Student: How does a small helical protein grip a surface made largely of loops, where prolines and other nonpolar side chains lie among charged and polar groups? That is the problem at this site on a bacterial SnoaL-like domain-containing protein.

The target sequence is: MSDSISTFFDAWQIEDANDRLDQITRAVTVGILYDDPRTPNTVTGIDALSHYVGMFSANAPGWSAKVVSKDTIGNVTRANIAFSGLDPDGVEKTQIGQYFVEKEGDLISRMVGFVGTGEQ

The starting minibinder, 87 residues long, is: SKYYEEAFKEASEEFAEEGIDVEKTLEELEELLEKAPPDLKEDYNLIFELMEYNIDKAKSLEEAKQIILNFLMYAVMLHEELKKQLQ

In silico complex, binder last:
Amino acid sequence: MSDSISTFFDAWQIEDANDRLDQITRAVTVGILYDDPRTPNTVTGIDALSHYVGMFSANAPGWSAKVVSKDTIGNVTRANIAFSGLDPDGVEKTQIGQYFVEKEGDLISRMVGFVGTGEQ
Amino acid sequence: SKYYEEAFKEASEEFAEEGIDVEKTLEELEELLEKAPPDLKEDYNLIFELMEYNIDKAKSLEEAKQIILNFLMYAVMLHEELKKQLQ
């Protein structure tokens, strides 16, 4: 069994909109609230979130996301995510995102992402 | 790519129908990114380079236009967020 955080980020590489929606539906609550540095307003609900992931991932075809570490304190999980793929020169690149996740039961109810891990 | 200029023009016209001036938006976005955290500017630069690479390999105007549309939606969203955070 994979947890909901891994299930959500595995959707990052899914190009088919229906398959992506199905994957995200298994990971998040109906009322999911999502924010990151690129979202001008909170992304609310499964359909909006699936669309957002699809629009962002379409700009980086062939890239994927993988949970590389996570820690939980209380109801908050800090997850470090590696986004990786090939750059234009065919070289493997990795970008790190740090996400703070809250759950209701096994499903993500709120997620806030940041670029990098806060290191210099 | 031989499709870039025409595809960009067609994609820009679609955004103009929605009231968005793409060229002005991109100019403002690049200025805002100079004030943004370095990791965010690097992320934008990577996405821009991937867009250019994929357009160079496009085999039709329609394919090139879709690639540019995907990039412009990302850029417009990022522009709106940075205006809120940095102003």

Tutor: It has to cover nonpolar surface without stranding polar groups away from water or a partner. The structures and binding effects here are all predictions, so experiments might disagree. We compare each mutant with the template, the best binder so far, from which it is made.

Student: Binder Tyr74, in helix 4, rests against target Arg38. Does the Tyr74Phe mutant hold on more tightly?

Tutor: Seemingly not; its predicted grip stays similar, and the template stands. Phe74 still meets target Arg38, so the hydroxyl appears dispensable here.

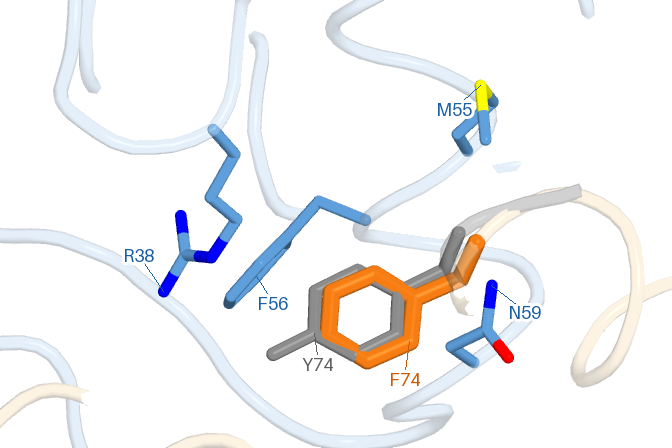
Tyr74Phe, with the old side chain gray, the new one orange, and target Arg38, Met55, Phe56 and Asn59 blue. Throughout, dashed lines are the polar contacts of just the one model drawn; the discussion ignores those that don't recur across predictions.

Student: Met77, in the same helix, touches target Pro40, Tyr52 and Met55. If Met77Tyr were the only difference, would binding remain the same?

Tutor: No, it is predicted to increase greatly, and this becomes the template. Tyr77 lies against target Tyr52 and Met55, and the binder shifts: its Leu40 and Asp43 now press on target Arg38 in place of its Tyr74 and Leu78. A broad, rigid ring probably fills this nonpolar patch better than flexible methionine.

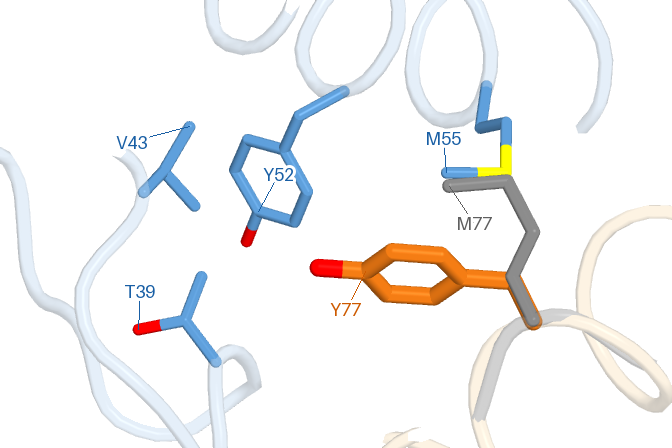
Met77Tyr near target Tyr52 and Met55, with the old binder laid onto the new pose.

Student: Binder Tyr74 now only grazes target Met55 and Asn59. How would you characterise Tyr74Ile?

Tutor: Severely impaired predicted binding, so Tyr74 stays. No reliable bound arrangement emerges, which such light contacts hardly explain. Since phenylalanine is tolerated in the starting binder, the ring may supply a shape that branched isoleucine cannot.

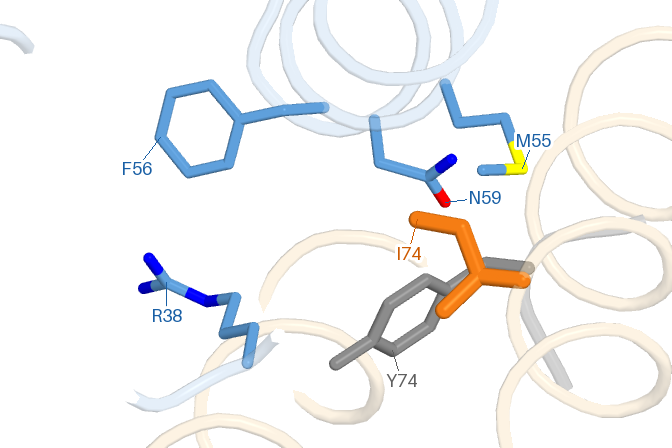
Tyr74Ile beside target Arg38, Met55, Phe56 and Asn59.

Student: Binder Glu49, in helix 3, leans on target Pro88. Does Glu49Pro tighten the hold?

Tutor: Seemingly not; the modelled grip loosens sharply, and we keep Glu49. Proline still reaches target Pro88, but binder Leu46 loses that residue and binder Leu78 loses target Pro40. Lacking a backbone amide hydrogen, proline probably distorts the helix.

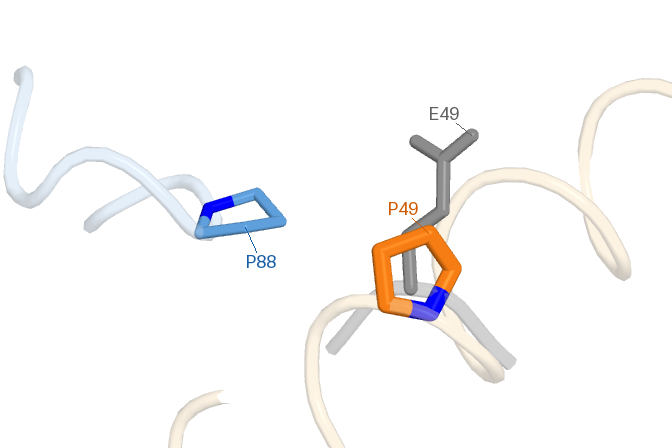
Glu49Pro beside target Pro88.

Student: Binder Glu81, in helix 4, touches target Pro40 and hydrogen-bonds to target Asn41. With Glu81Leu alone, would binding stay the same?

Tutor: No, it is expected to fall steeply, leaving the template unchanged. The mutant has no convincing placement on the target. Lost hydrogen bonds or leucine's branched bulk could be responsible; this mutant cannot distinguish them.

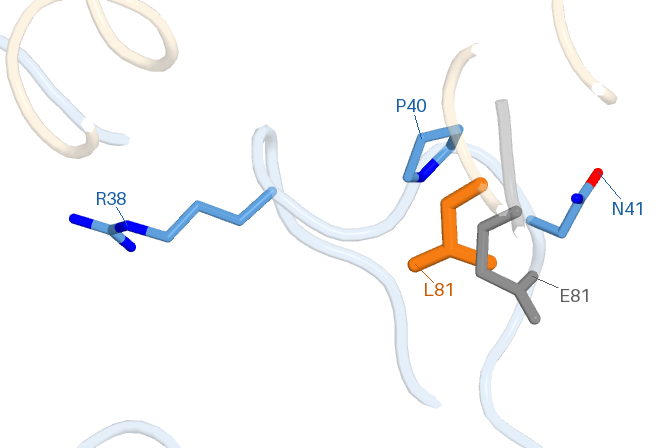
Glu81Leu beside target Arg38, Pro40 and Asn41.

Student: In binder helix 3, Ile47 contacts target Asn59, and Tyr53 contacts target Pro88 and Gly90. What is the outcome of Ile47Thr with Tyr53Val?

Tutor: Greatly impaired computed binding, so neither is kept. How this mutant would sit is uncertain. Both replacements are smaller and poor helix formers, which may cost packing or stability, but neither can be blamed individually.

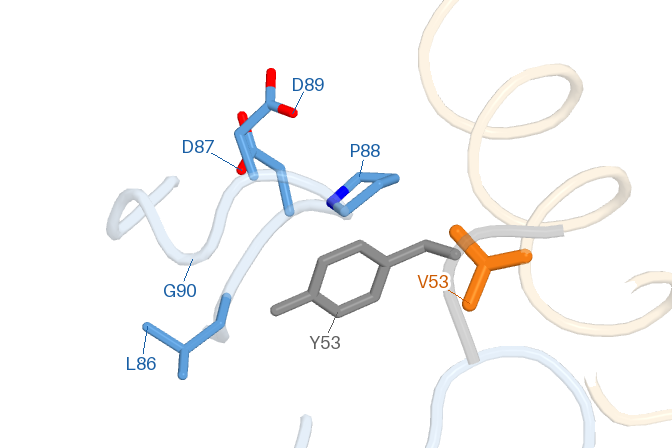
Tyr53Val, one of the paired mutations, beside the target loop from Leu86 to Gly90.

Student: Binder Glu81 still meets target Pro40 and Asn41. Does the Glu81Ala mutant hold on more tightly?

Tutor: Seemingly yes; predicted binding improves, making this the template. The binder resettles, with Ala81 and Tyr74 against target Arg38, Leu40 against target Pro37, and Leu46 against target Trp63. Alanine gives up glutamate's hydrogen bonds, so their loss alone is unlikely to explain the leucine result. A small side chain probably lets the helix fit this loop better.

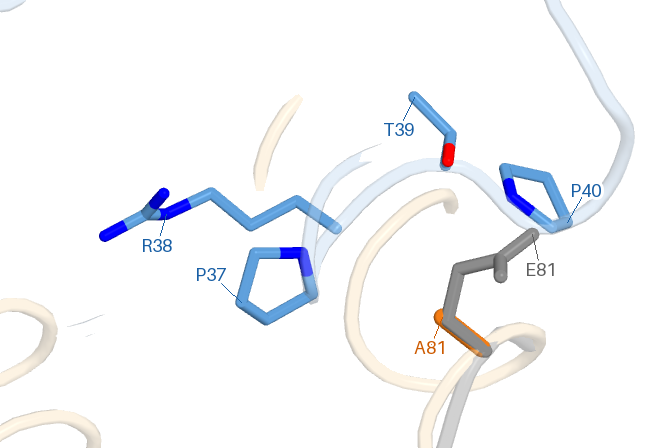
Glu81Ala near target Pro37 through Pro40, with the old binder laid onto the new pose.

Student: Binder Ile47 touches target Asn59, and binder Asn70, in helix 4, shares a backbone hydrogen bond with it. Would binding remain the same with Ile47His and Asn70Tyr together?

Tutor: No, the prediction is a large decrease, and both are dropped. His47 still touches target Asn59, while Tyr70 lies against target Ala58 without the hydrogen bond. That loss may matter, though the histidine could also contribute.

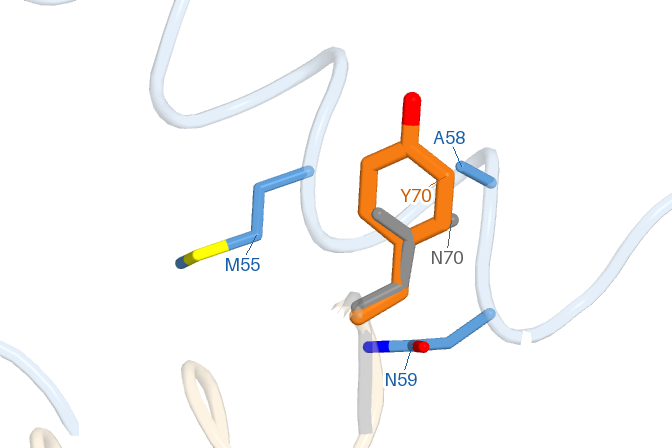
Asn70Tyr, one of the paired mutations, beside target Met55, Ala58 and Asn59.

Student: Binder Tyr77 now sits among target Pro40, Tyr52, Met55 and Phe56. Characterise the outcome of Tyr77Phe.

Tutor: Essentially unchanged predicted binding, so the template keeps tyrosine. Phenylalanine meets the same residues, suggesting that the ring matters more than its hydroxyl.

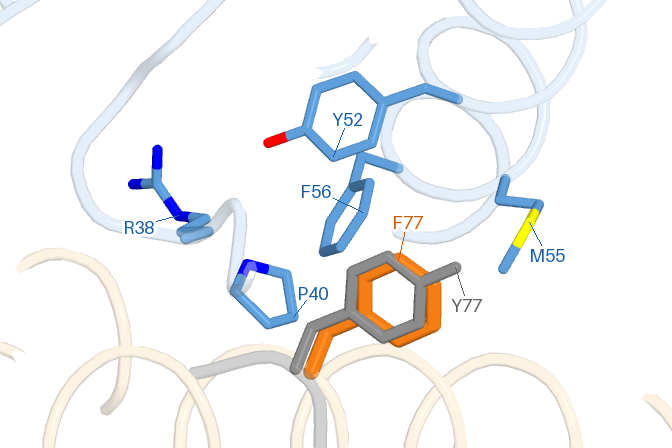
Tyr77Phe among target Pro40, Tyr52, Met55 and Phe56.

Student: Binder Leu50, in helix 3, nestles against target Ala60, Asp87 and Pro88. Does Leu50Arg give a firmer hold?

Tutor: Seemingly not; the computed grip is far looser, and Leu50 stays. Arginine trades those contacts for target Trp63 and a hydrogen bond to the backbone of target Leu86. Even with an aspartate nearby, a long charged side chain seems a poor substitute for compact nonpolar packing.

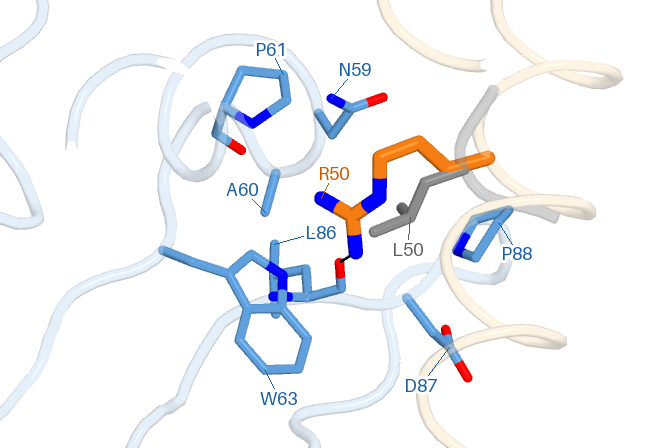
Leu50Arg among target Ala60, Trp63, Leu86, Asp87 and Pro88.

Student: If Leu50Lys replaced that same leucine, would binding match the template's?

Tutor: No, it is predicted to drop greatly, so leucine remains. There is no dependable bound structure to inspect, but both results fit the idea that burying a positive charge here is costly.

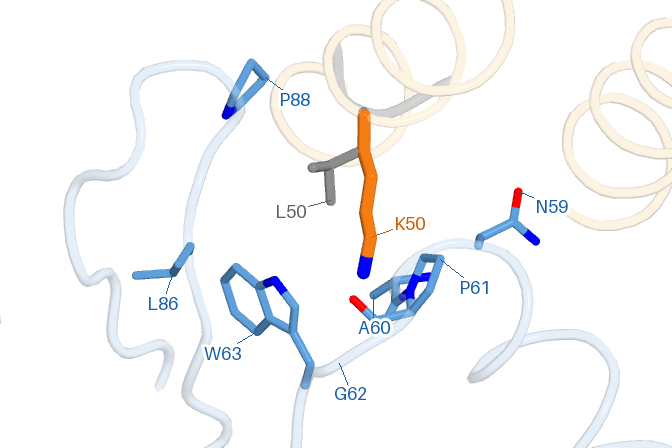
Leu50Lys laid onto the template's pose, near target Ala60, Trp63 and Pro88.

Student: Binder Leu40, in helix 3, contacts target Pro37 and Val115. How does Leu40Glu fare?

Tutor: Modelled binding is impaired, and we retain Leu40. Glutamate only brushes target Pro37 and loses target Val115. These nonpolar neighbours probably offer its carboxylate nothing in exchange for displaced water.

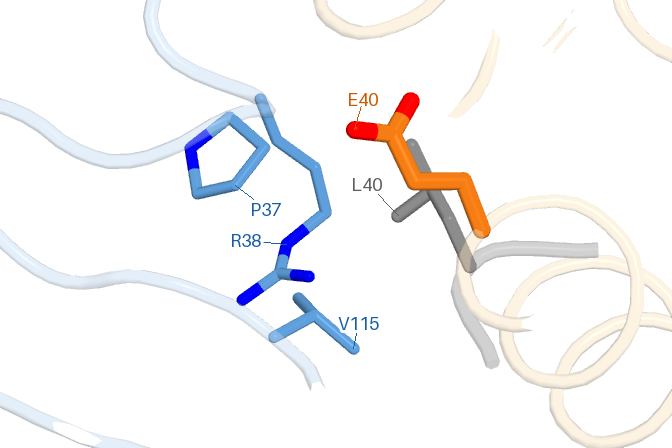
Leu40Glu beside target Pro37, Arg38 and Val115.

Student: Binder Met73, in helix 4, lies against target Met55. Does the Met73Glu mutant grip more tightly?

Tutor: Seemingly yes; its predicted hold strengthens, and it becomes the template. Glu73 keeps the contact with target Met55 and adds a hydrogen bond to target His51. Its carbon stem probably preserves packing while its tip gains a polar partner. Elsewhere, binder Ala81 picks up target Pro40, and binder Leu40 loses target Pro37.

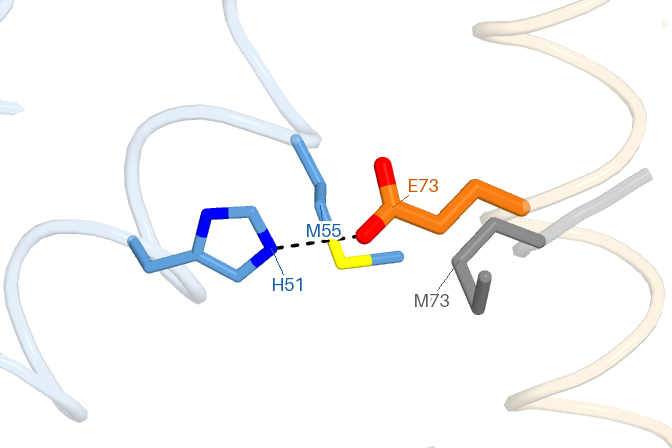
Met73Glu beside target His51 and Met55.

Student: Binder Leu46, in helix 3, touches target Trp63 and Asp87. Would binding be the same with only Leu46His?

Tutor: No, it is expected to decrease, so Leu46 stays. Histidine has the same partners, leaving the result unexplained by contacts. Its more polar ring may suit the tryptophan surface less well.

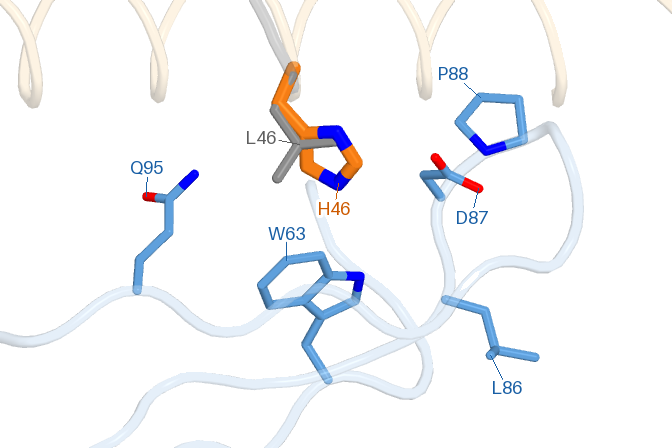
Leu46His near target Trp63, Leu86 and Asp87.

Student: In binder helix 3, Asp39 touches target Val115, while Asp43 forms a salt bridge with target Arg38 and touches target Gln95. Characterise Asp39Glu together with Asp43Glu.

Tutor: Improved predicted binding, and both enter the template. Glu39 reaches target Val115 and Gly116, Glu43 lies against target Arg38 while keeping the salt bridge, and binder Leu40 regains target Pro37 and Val115. Extra reach at the same charge may help, but neither mutation can take the credit alone.

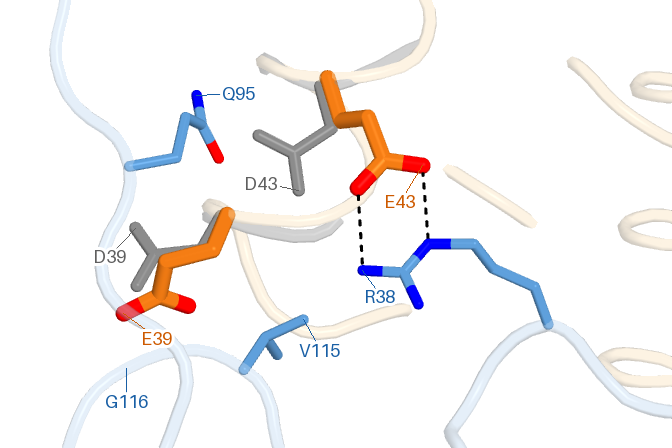
Asp39Glu and Asp43Glu beside target Arg38, Gln95, Val115 and Gly116.

Student: Binder Glu42, also in helix 3, has no lasting contact with the target, and binder Tyr53 rests on target Pro88. Do Glu42Gln and Tyr53Phe together tighten the hold?

Tutor: Seemingly not; the computed grip stays similar, and neither is adopted. Gln42 likewise finds no steady partner, and Phe53 still covers target Pro88, suggesting that the ring suffices there.

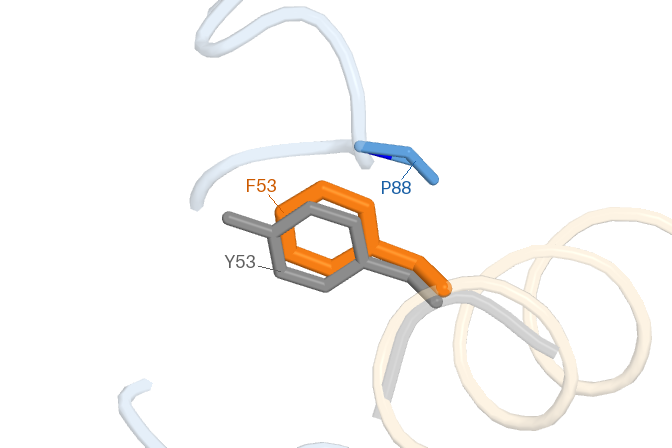
Tyr53Phe, one of the paired mutations, beside target Pro88.

Student: Binder Glu43 pairs with target Arg38, and binder Ile47 touches target Asn59. Would binding remain the same with Glu43Asp and Ile47Arg?

Tutor: No, it is predicted to decrease, and the template stands. Asp43 keeps the salt bridge and hydrogen-bonds to target Gln95. Arg47 hydrogen-bonds to target Asn59 and the backbone of target Phe56, but binder Asn70 and Phe71 lose their backbone hydrogen bonds with that asparagine. The new bonds may displace more useful ones, although the mutations' effects cannot be separated.

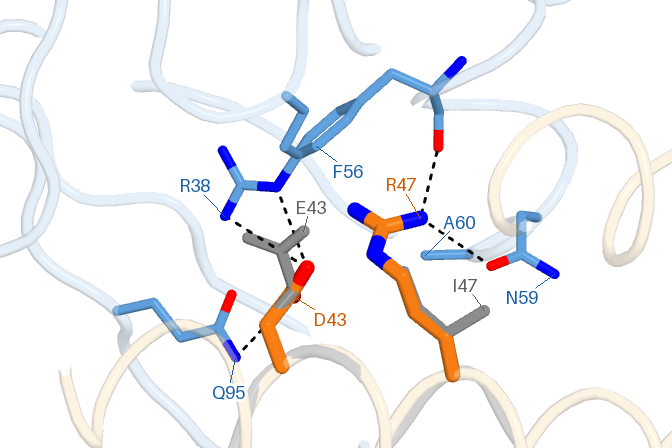
Glu43Asp and Ile47Arg near target Arg38, Phe56, Asn59 and Gln95.

Student: Which binder is best overall?

Tutor: The one carrying Asp39Glu, Asp43Glu, Met73Glu, Met77Tyr and Glu81Ala. It is predicted to bind far better than the start, with a confidently modelled interface.

Its sequence is: SKYYEEAFKEASEEFAEEGIDVEKTLEELEELLEKAPPELKEEYNLIFELMEYNIDKAKSLEEAKQIILNFLEYAVYLHEALKKQLQ

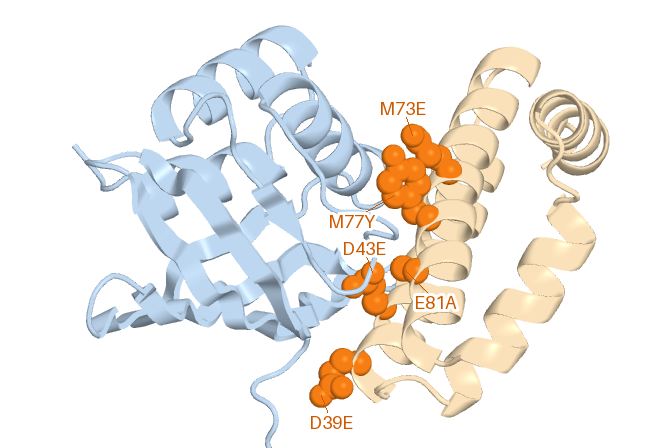
The whole final complex, with the target pale blue, the binder pale orange, and side chains that differ from the start as orange spheres.

Student: What does this target want from a binder?

Tutor: The predictions favor an interface carried by binder helices 3 and 4. On helix 4, they favor an aromatic ring at 77 against target Tyr52 and Met55, a retained ring at 74, small alanine at 81 beside target Arg38 through Pro40, and glutamate at 73 within reach of target His51.

On helix 3, they favor leucine at 40 for target Pro37 and Val115, at 46 for target Trp63, and at 50 for target Ala60 and Pro88. Glutamates at 39 and 43 are favored as a pair, the latter meeting target Arg38. Less certainly, because the evidence comes from paired mutations, they favor keeping binder Ile47, a ring at 53, and the backbone hydrogen bonds linking binder Asn70 and Phe71 with target Asn59.

They disfavor proline within helix 3, isoleucine at 74, leucine at 81, and charged or polar replacements for the leucines at 40, 46 and 50. Polar groups appear most useful where they reach a partner while preserving the packing and hydrogen bonds around them.